Designing an antibody Fv against a YkgJ family cysteine cluster protein

This site posed a problem of mixed chemistry. Its helices placed small alanines and greasy isoleucines among charged and amide side chains, so a binder had to cover nonpolar surface while finding partners for the polar groups it buried. The target was a YkgJ family cysteine cluster protein from Desulfatirhabdium butyrativorans. All structures and effects here were computed, with each outcome decided by a prediction of the interface rather than by an assay.

Target sequence: MKDTQSIVSALAAYRQFIERIDTICGQIAARAAAAITCHEGCDACCEAIGVFPVEAVYIALHLCPDQPPDPDRIRSNSGLAARGPDTHCPFLENHRCRIYPVRPLICRTQGMAFLVEEAGERRLIHCPRNFQGMTRFPAEMLIDLDKMNASLIRINQAFLQEMGEAFHVPERVPLSALRFR

Starting Fv: VH: DVQLQESGPSLVKPSQTLSLTCSVTGDSRGIFIWSWIRKFPGNRLEYMGYVFSSGNTDYNPSLKSRISITRDTSKNQYYLDLNSVTTEDTATYYCANIFDGYWGQGTLVTVSA VL: DIVLTQSPATLSVTPGNSVSLSCRASQSVKRFLHWYQQKSHESPRLLIKYGDERVSGIPSRFRGRGRGTRFRLSINSVETEDFGMYFCQQIYKDPLTFGGGTKLEIK

Backbone model:
């Protein structure tokens, strides 16, 4: 079991990555403020999701900063979560996210327009409440979802190698598994 | 912008360890991965490995028993050690960030008695 | 490991004509393929990233196409400065790999 300081060090690449994403999203929001309707209290996109282990550990450390995340417990709680499907995010309380500072990558980019490749074609994906009336998107208003996900996958792989072979958790951890500590 | 520069010996004897340094200058914030790549005589490129800012590495399996890539973040330097070299390790060695396409100028290392 | 197969190994062309270089991957790399040019005694120069994104400063005669397992680099109206080696590289899955290269030479 790695101690808390070793885990904090192992999360360094992930922290730098999400900081960069937050900067990009802030720049887009400043340019497109009139086209984006997202606000505090809007929870239309808050769903029960599974996250990469690097995201899960970052959340778990935030919830219990004095205790290193326990992979055995995460694994056990993930088994319980898989038995009972949830449709809403377990950290949504009174239309507010309890884990907002440490929320998963996809949650950080809510409200943005994404460029994604599906079936050999590039497609635009965004919340239907946003960008209404727009038929053209400048490149600087788009996030390339495939590139963003590839970066996260590689950061997660490096994180898992740092944590070592004894740190064995599912490839995707349901957010509900983290609610139990 | 980011600049990379390789340094180290140009001649190494068989069975010794080849040691190279990559010095990174310029604004490298947000760059998390630093790679070593070599080009053999005959123009074949080979990925050797990389290191993350966290210190984690990935090595080409063909080199895994002989290679070590390390870092010193206070100096913004990245190091390659290749053990037990033979004449087949004669190549031009590059450090690079492969995702943004920053490459050093390369350094020719000859392995010869 | 993902094997990248480049063809042809050598391509002879008269300046002014157009060419297309092929890179085939042994399994899907999605769009995560880069194209490099390398001239004698120079470092590799990134031309195209992520299948089709031309790097700033690269002439528009260079175009990348493809996804999955089949990729092409096109050079419209080849100029004398374009002769040299061309490599593809996948950045999808570790270990990262390069193709064997295509030599573009004057006919």

Heavy and light chain residues carry the prefixes H: and L:, and target residues carry none. Numbering is sequential along each chain and follows no antibody scheme. The starting design served as the first running best.

Design 1. The substitutions were H:F52→L and H:D58→V in CDR-H2, and L:F32→Y in CDR-L1. H:F52 had packed against I155 and A158, L:F32 had lain on D146, K147 and A150, and H:D58 had lacked a steady partner. Predicted affinity rose sharply, and all three were carried forward in the new running best. H:L52 kept I155, L:Y32 kept D146 and A150, and H:V58 reached Q157 and A158. H:Y50 and L:Y92 also gained hydrogen bonds to R154. Replacing an idle charge with a nonpolar group plausibly helped, but no substitution was isolated.

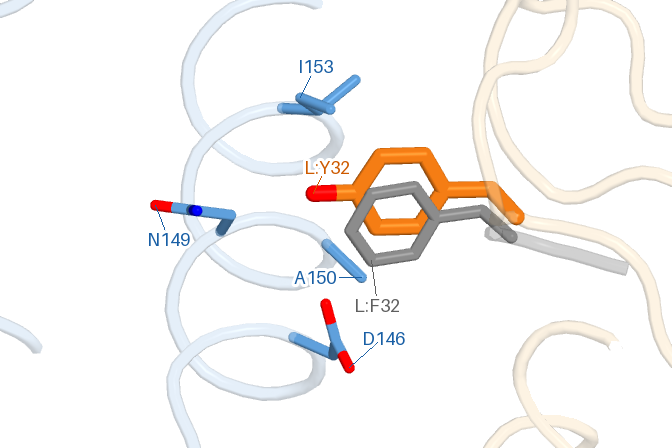
L:F32→Y near D146, A150 and I153, with the old binder laid onto the new pose, the old side chain gray, the new one orange and target residues blue. Dashes in these pictures mark polar contacts in a single prediction; a bond that most other predictions lack is treated as absent in the text.

Design 2. L:K93→Y, in CDR-L3, replaced a lysine that formed a salt bridge with E171. Predicted affinity held level, and the running best stayed. The tyrosine only grazed R154, and H:Y50 lost a hydrogen bond to that arginine. The bridge to E171 therefore seemed dispensable.

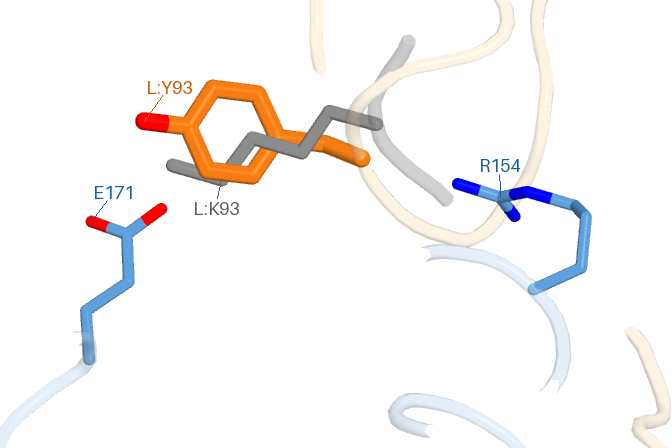
L:K93→Y with R154 and E171.

Design 3. This design combined H:T57→A, L:Y32→F and L:K93→R. The threonine had brushed A158 and Q161, the tyrosine had covered D146 and A150, and the lysine had paired with E171. It scored alongside the running best and was not kept. H:A57 made a backbone hydrogen bond to Q161, L:F32 lay on A150 and I153, and L:R93 preserved the bridge, while H:V58 lost Q157. The changes may have been individually mild or may have cancelled.

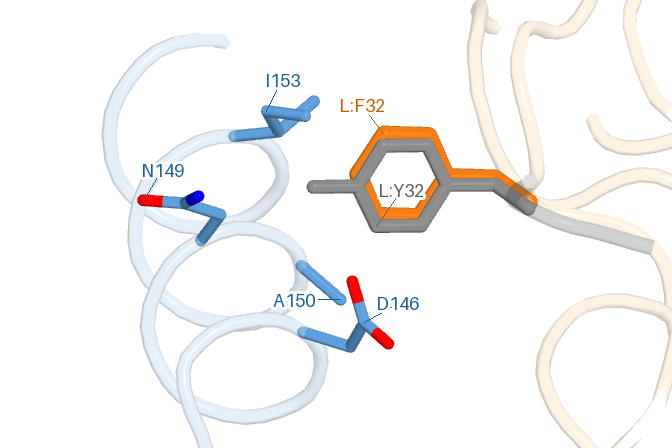
L:Y32→F with D146, N149, A150 and I153.

Design 4. H:L52→H came with L:D94→G and L:L96→F in CDR-L3. H:L52 had rested on I155, L:D94 had bridged to R154 and packed against Q157, and L:L96 had skimmed R154. The predicted effect was strongly negative, and no reliable pose emerged. Losing the carboxylate or setting a polar ring against I155 could each have contributed.

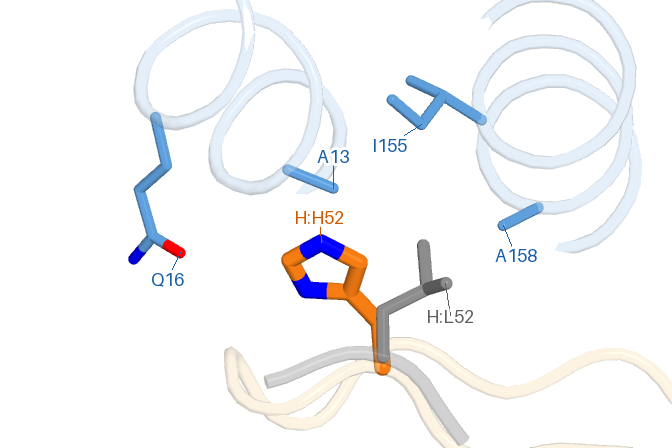
H:L52→H near A13, Q16, I155 and A158, with the variant laid onto the earlier pose.

Design 5. The substitutions were H:Y50→M, L:E53→D and L:L96→G. H:Y50 had packed against R154 and hydrogen-bonded to it, L:E53 in CDR-L2 had sat near the like charge of D144, and L:L96 had lightly touched R154. Predicted affinity fell. Methionine kept only the packing, glycine made no steady contact, and L:D53 paired with R122 but approached the acidic E117. Despite some gains elsewhere, H:I33 lost R154, H:V58 lost Q157 and H:Y59 lost Q161. A looser fit around R154 was one possible cause.

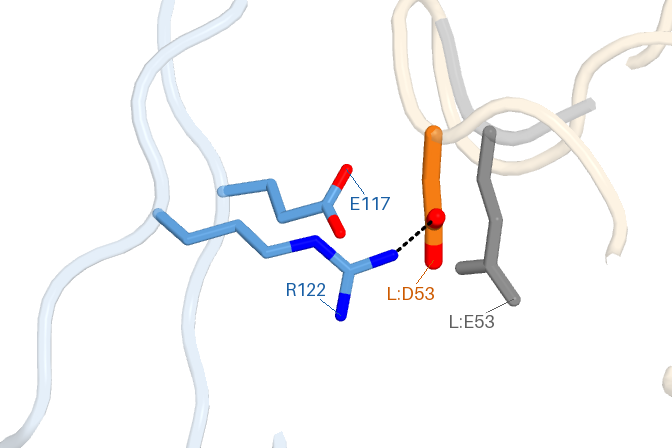
L:E53→D with E117 and R122.

Design 6. H:G30→N added a side chain in CDR-H1, where glycine had scarcely reached R20. Predicted affinity was essentially unchanged, and the running best stood. Asparagine made the same marginal contact, suggesting a position at the rim of the interface.

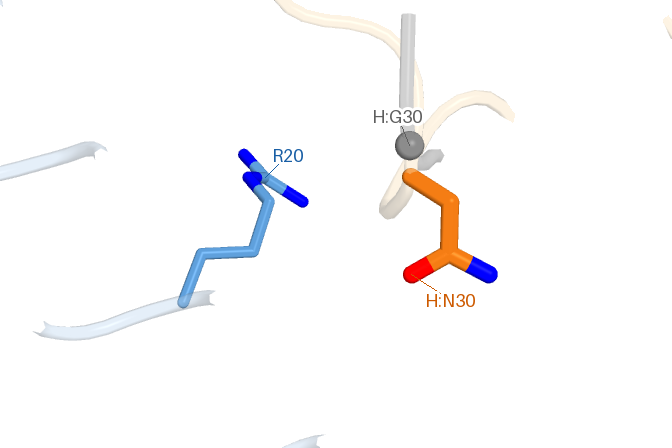
H:G30→N with R20.

Design 7. H:T57→Q lengthened the CDR-H2 residue that had brushed A158 and Q161. The design scored below the running best. Glutamine retained only a faint contact with Q161, a change too small to explain the decrease.

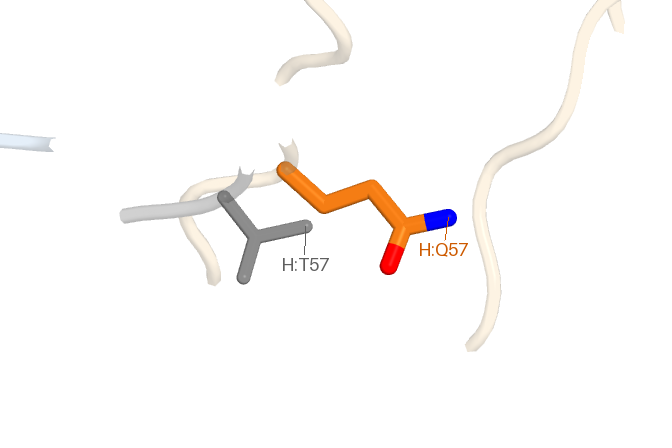
H:T57→Q, with no target residue close enough to be drawn.

Design 8. L:D94→W exchanged the aspartate that engaged R154 and Q157 for a large aromatic residue. Predicted affinity decreased steeply, and the complex could not be modelled with confidence. This single substitution showed that the position mattered, probably because tryptophan removed the arginine's counter-charge, crowded the site, or both.

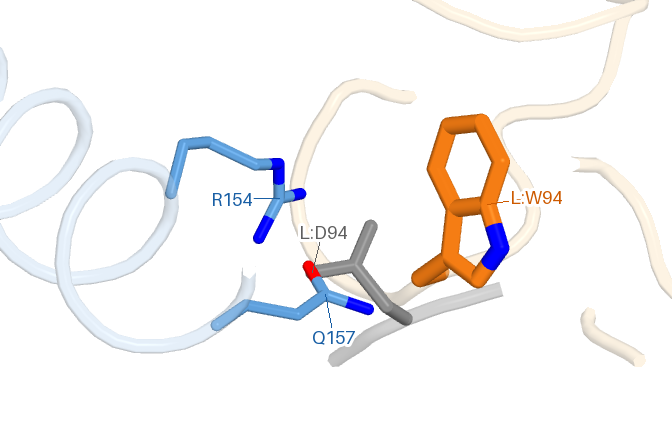
L:D94→W with R154 and Q157.

Design 9. H:Y50→V, L:D94→E and L:L96→F altered three neighbors of R154: its hydrogen-bonding tyrosine, its salt-bridge partner and a leucine in glancing contact. The design scored far below the running best, without a dependable pose. Keeping a negative charge at L:94 was thus insufficient in this combination, although the longer acid could not be blamed separately.

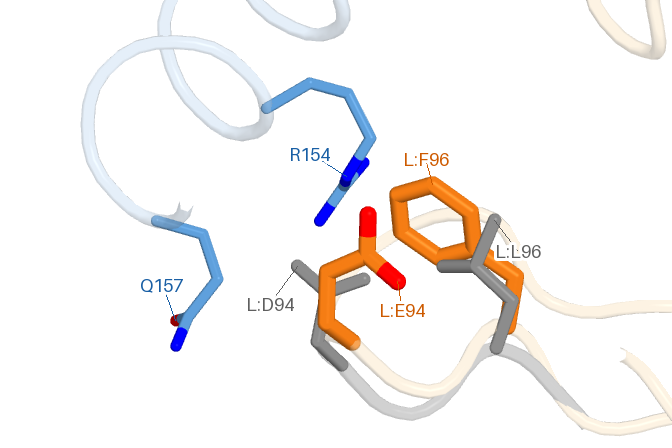
L:D94→E and L:L96→F near R154 and Q157, with the variant laid onto the earlier pose.

Design 10. H:Y50→F removed just the hydroxyl from the ring that packed against R154 and hydrogen-bonded to it. The predicted effect was neutral, so tyrosine stayed. Phenylalanine kept the packing without the hydrogen bonds, and the backbone bond to Q161 passed from H:Y59 to H:T57. The hydroxyl apparently added little as long as the ring remained.

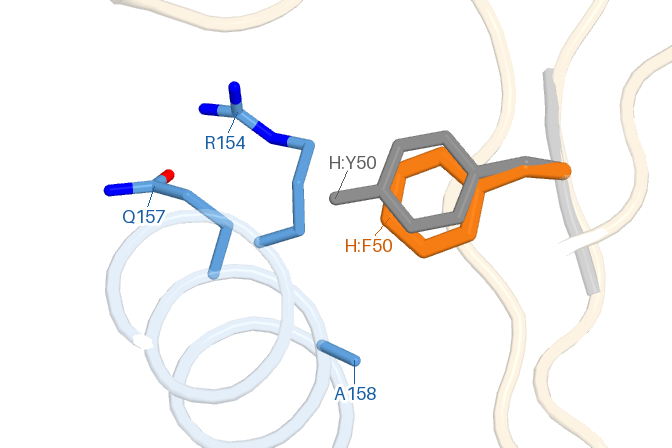
H:Y50→F with R154, Q157 and A158.

Design 11. H:Y50→P, H:T57→I and H:Y59→W all lay in CDR-H2. The old residues had, respectively, held R154, grazed A158 and Q161, and made a backbone hydrogen bond to Q161. Predicted affinity was much lower, and the binder's placement was uncertain. Proline removed the ring and may have distorted the backbone, though the other two substitutions could also have mattered.

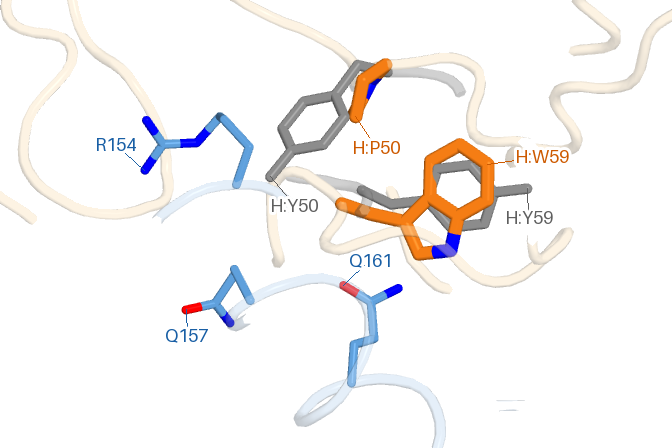
H:Y50→P and H:Y59→W near R154, Q157 and Q161, with the variant laid onto the earlier pose.

Design 12. This design joined H:S54→Y, L:Y50→K and L:Y92→E. H:S54 had nestled against A12 and A13, L:Y50 had packed on K147, and L:Y92 had covered I153 while its backbone bonded to R154. Predicted affinity fell a long way, leaving no trustworthy pose. Bulk against the alanines, a positive charge beside K147 and an acid against I153 were all plausible liabilities.

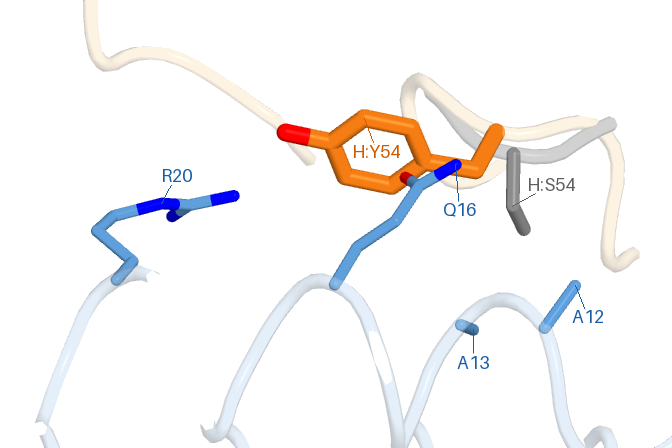
H:S54→Y near A12, A13, Q16 and R20, with the variant laid onto the earlier pose.

Design 13. The substitutions were H:F32→S, H:S53→T and H:V58→Y. The phenylalanine had spanned R20, S151 and I155, the serine had just reached Q16, and the valine had fitted against Q157 and A158. The predicted effect was large and negative, with no credible pose to inspect. The design may have left a gap over I155 while overfilling the space at A158.

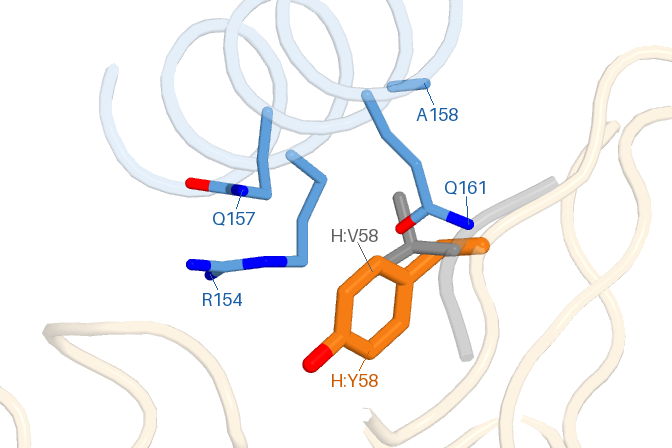
H:V58→Y near R154, Q157, A158 and Q161, with the variant laid onto the earlier pose.

Design 14. H:N56→Q added one methylene to a CDR-H2 amide that hydrogen-bonded to E162. Predicted affinity increased, and this became the running best. Glutamine kept the bond, packed against E162 as well, and hydrogen-bonded to the backbone of A10 and A13. Its extra reach probably let one side chain engage two helical segments.

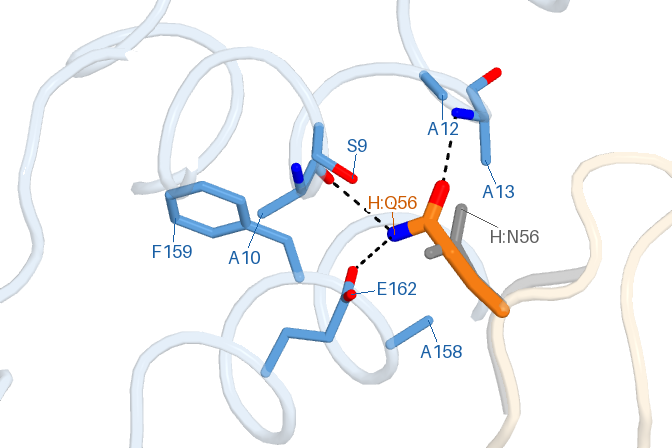
H:N56→Q with A10, A13, F159 and E162 among the surrounding target residues.

Design 15. L:D52→S, L:E53→R and L:I91→L were made together. L:D52 had formed a salt bridge with R122, L:E53 had lain near D144, and the backbone of L:I91 had bonded to R154. The design scored far below the new running best. The binder adopted a different pose, in which L:S52 and L:R53 had no steady partners and L:L91 only brushed R154 and Q157. The lost bridge may have contributed, and the arginine did not pair with D144.

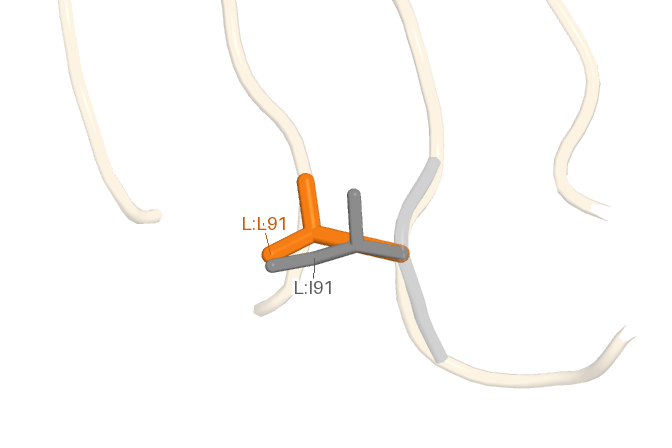
L:I91→L, with the old binder laid onto the new pose and no target residue close enough to be drawn.

Design 16. H:L52→F, H:S54→P and L:Y32→R replaced residues that had packed against I155, against A12 and A13, and against D146 and A150, respectively. Predicted affinity decreased greatly, and no pose was convincing. Phenylalanine at H:52 had been compatible with a pose in the starting design, so suspicion fell more on the rigid proline or the charge beside A150, though neither was tested alone.

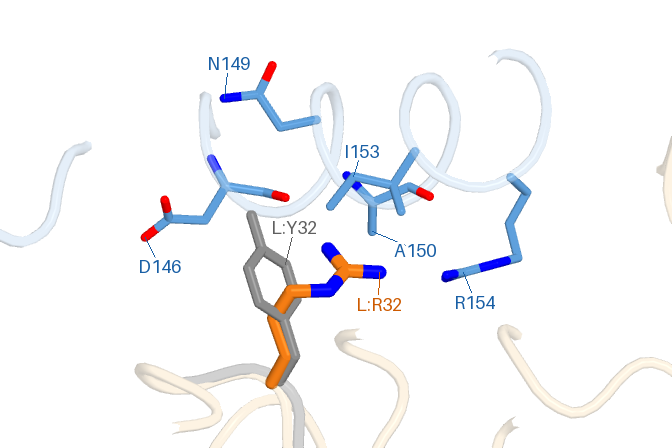
L:Y32→R near D146, A150, I153 and R154, with the variant laid onto the earlier pose.

The overall best was design 14, carrying H:F52→L, H:N56→Q, H:D58→V and L:F32→Y. Its predicted affinity was far higher than that of the start, and its interface was modelled with moderate confidence.

Final Fv: VH: DVQLQESGPSLVKPSQTLSLTCSVTGDSRGIFIWSWIRKFPGNRLEYMGYVLSSGQTVYNPSLKSRISITRDTSKNQYYLDLNSVTTEDTATYYCANIFDGYWGQGTLVTVSA VL: DIVLTQSPATLSVTPGNSVSLSCRASQSVKRYLHWYQQKSHESPRLLIKYGDERVSGIPSRFRGRGRGTRFRLSINSVETEDFGMYFCQQIYKDPLTFGGGTKLEIK

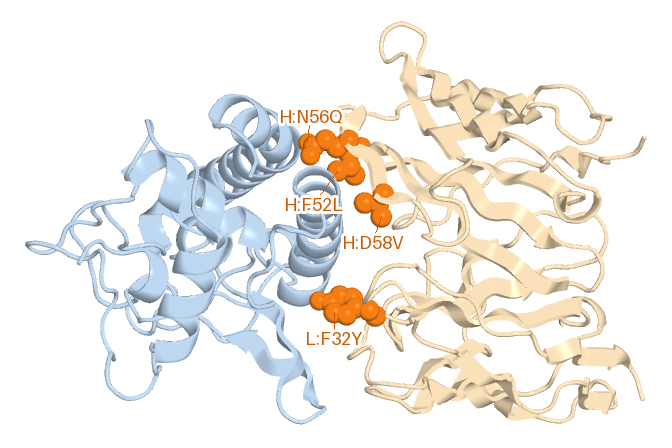
The final complex, with the target pale blue, the binder pale orange and side chains that differ from the start as orange spheres.

The predictions favored a binder built around R154, with aspartate at L:94, a tyrosine or phenylalanine ring at H:50, and backbone hydrogen bonds from L:91 and L:92. They also favored glutamine at H:56, long enough to link E162 with the backbone of A10 and A13.

On weaker evidence from combined substitutions, they favored compact nonpolar residues at H:52 and H:58 against I155 and A158, and a small residue at H:54 against A12 and A13. The same held for aromatic rings at H:32, L:32, L:50 and L:92, and an acid at L:52 facing R122. H:30 and L:93 tolerated the changes tried. The clearest things to avoid were tryptophan at L:94 and glutamine at H:57. More tentatively, the predictions argued against prolines in CDR-H2, bulky residues facing the target's alanines, and charges in place of packing rings.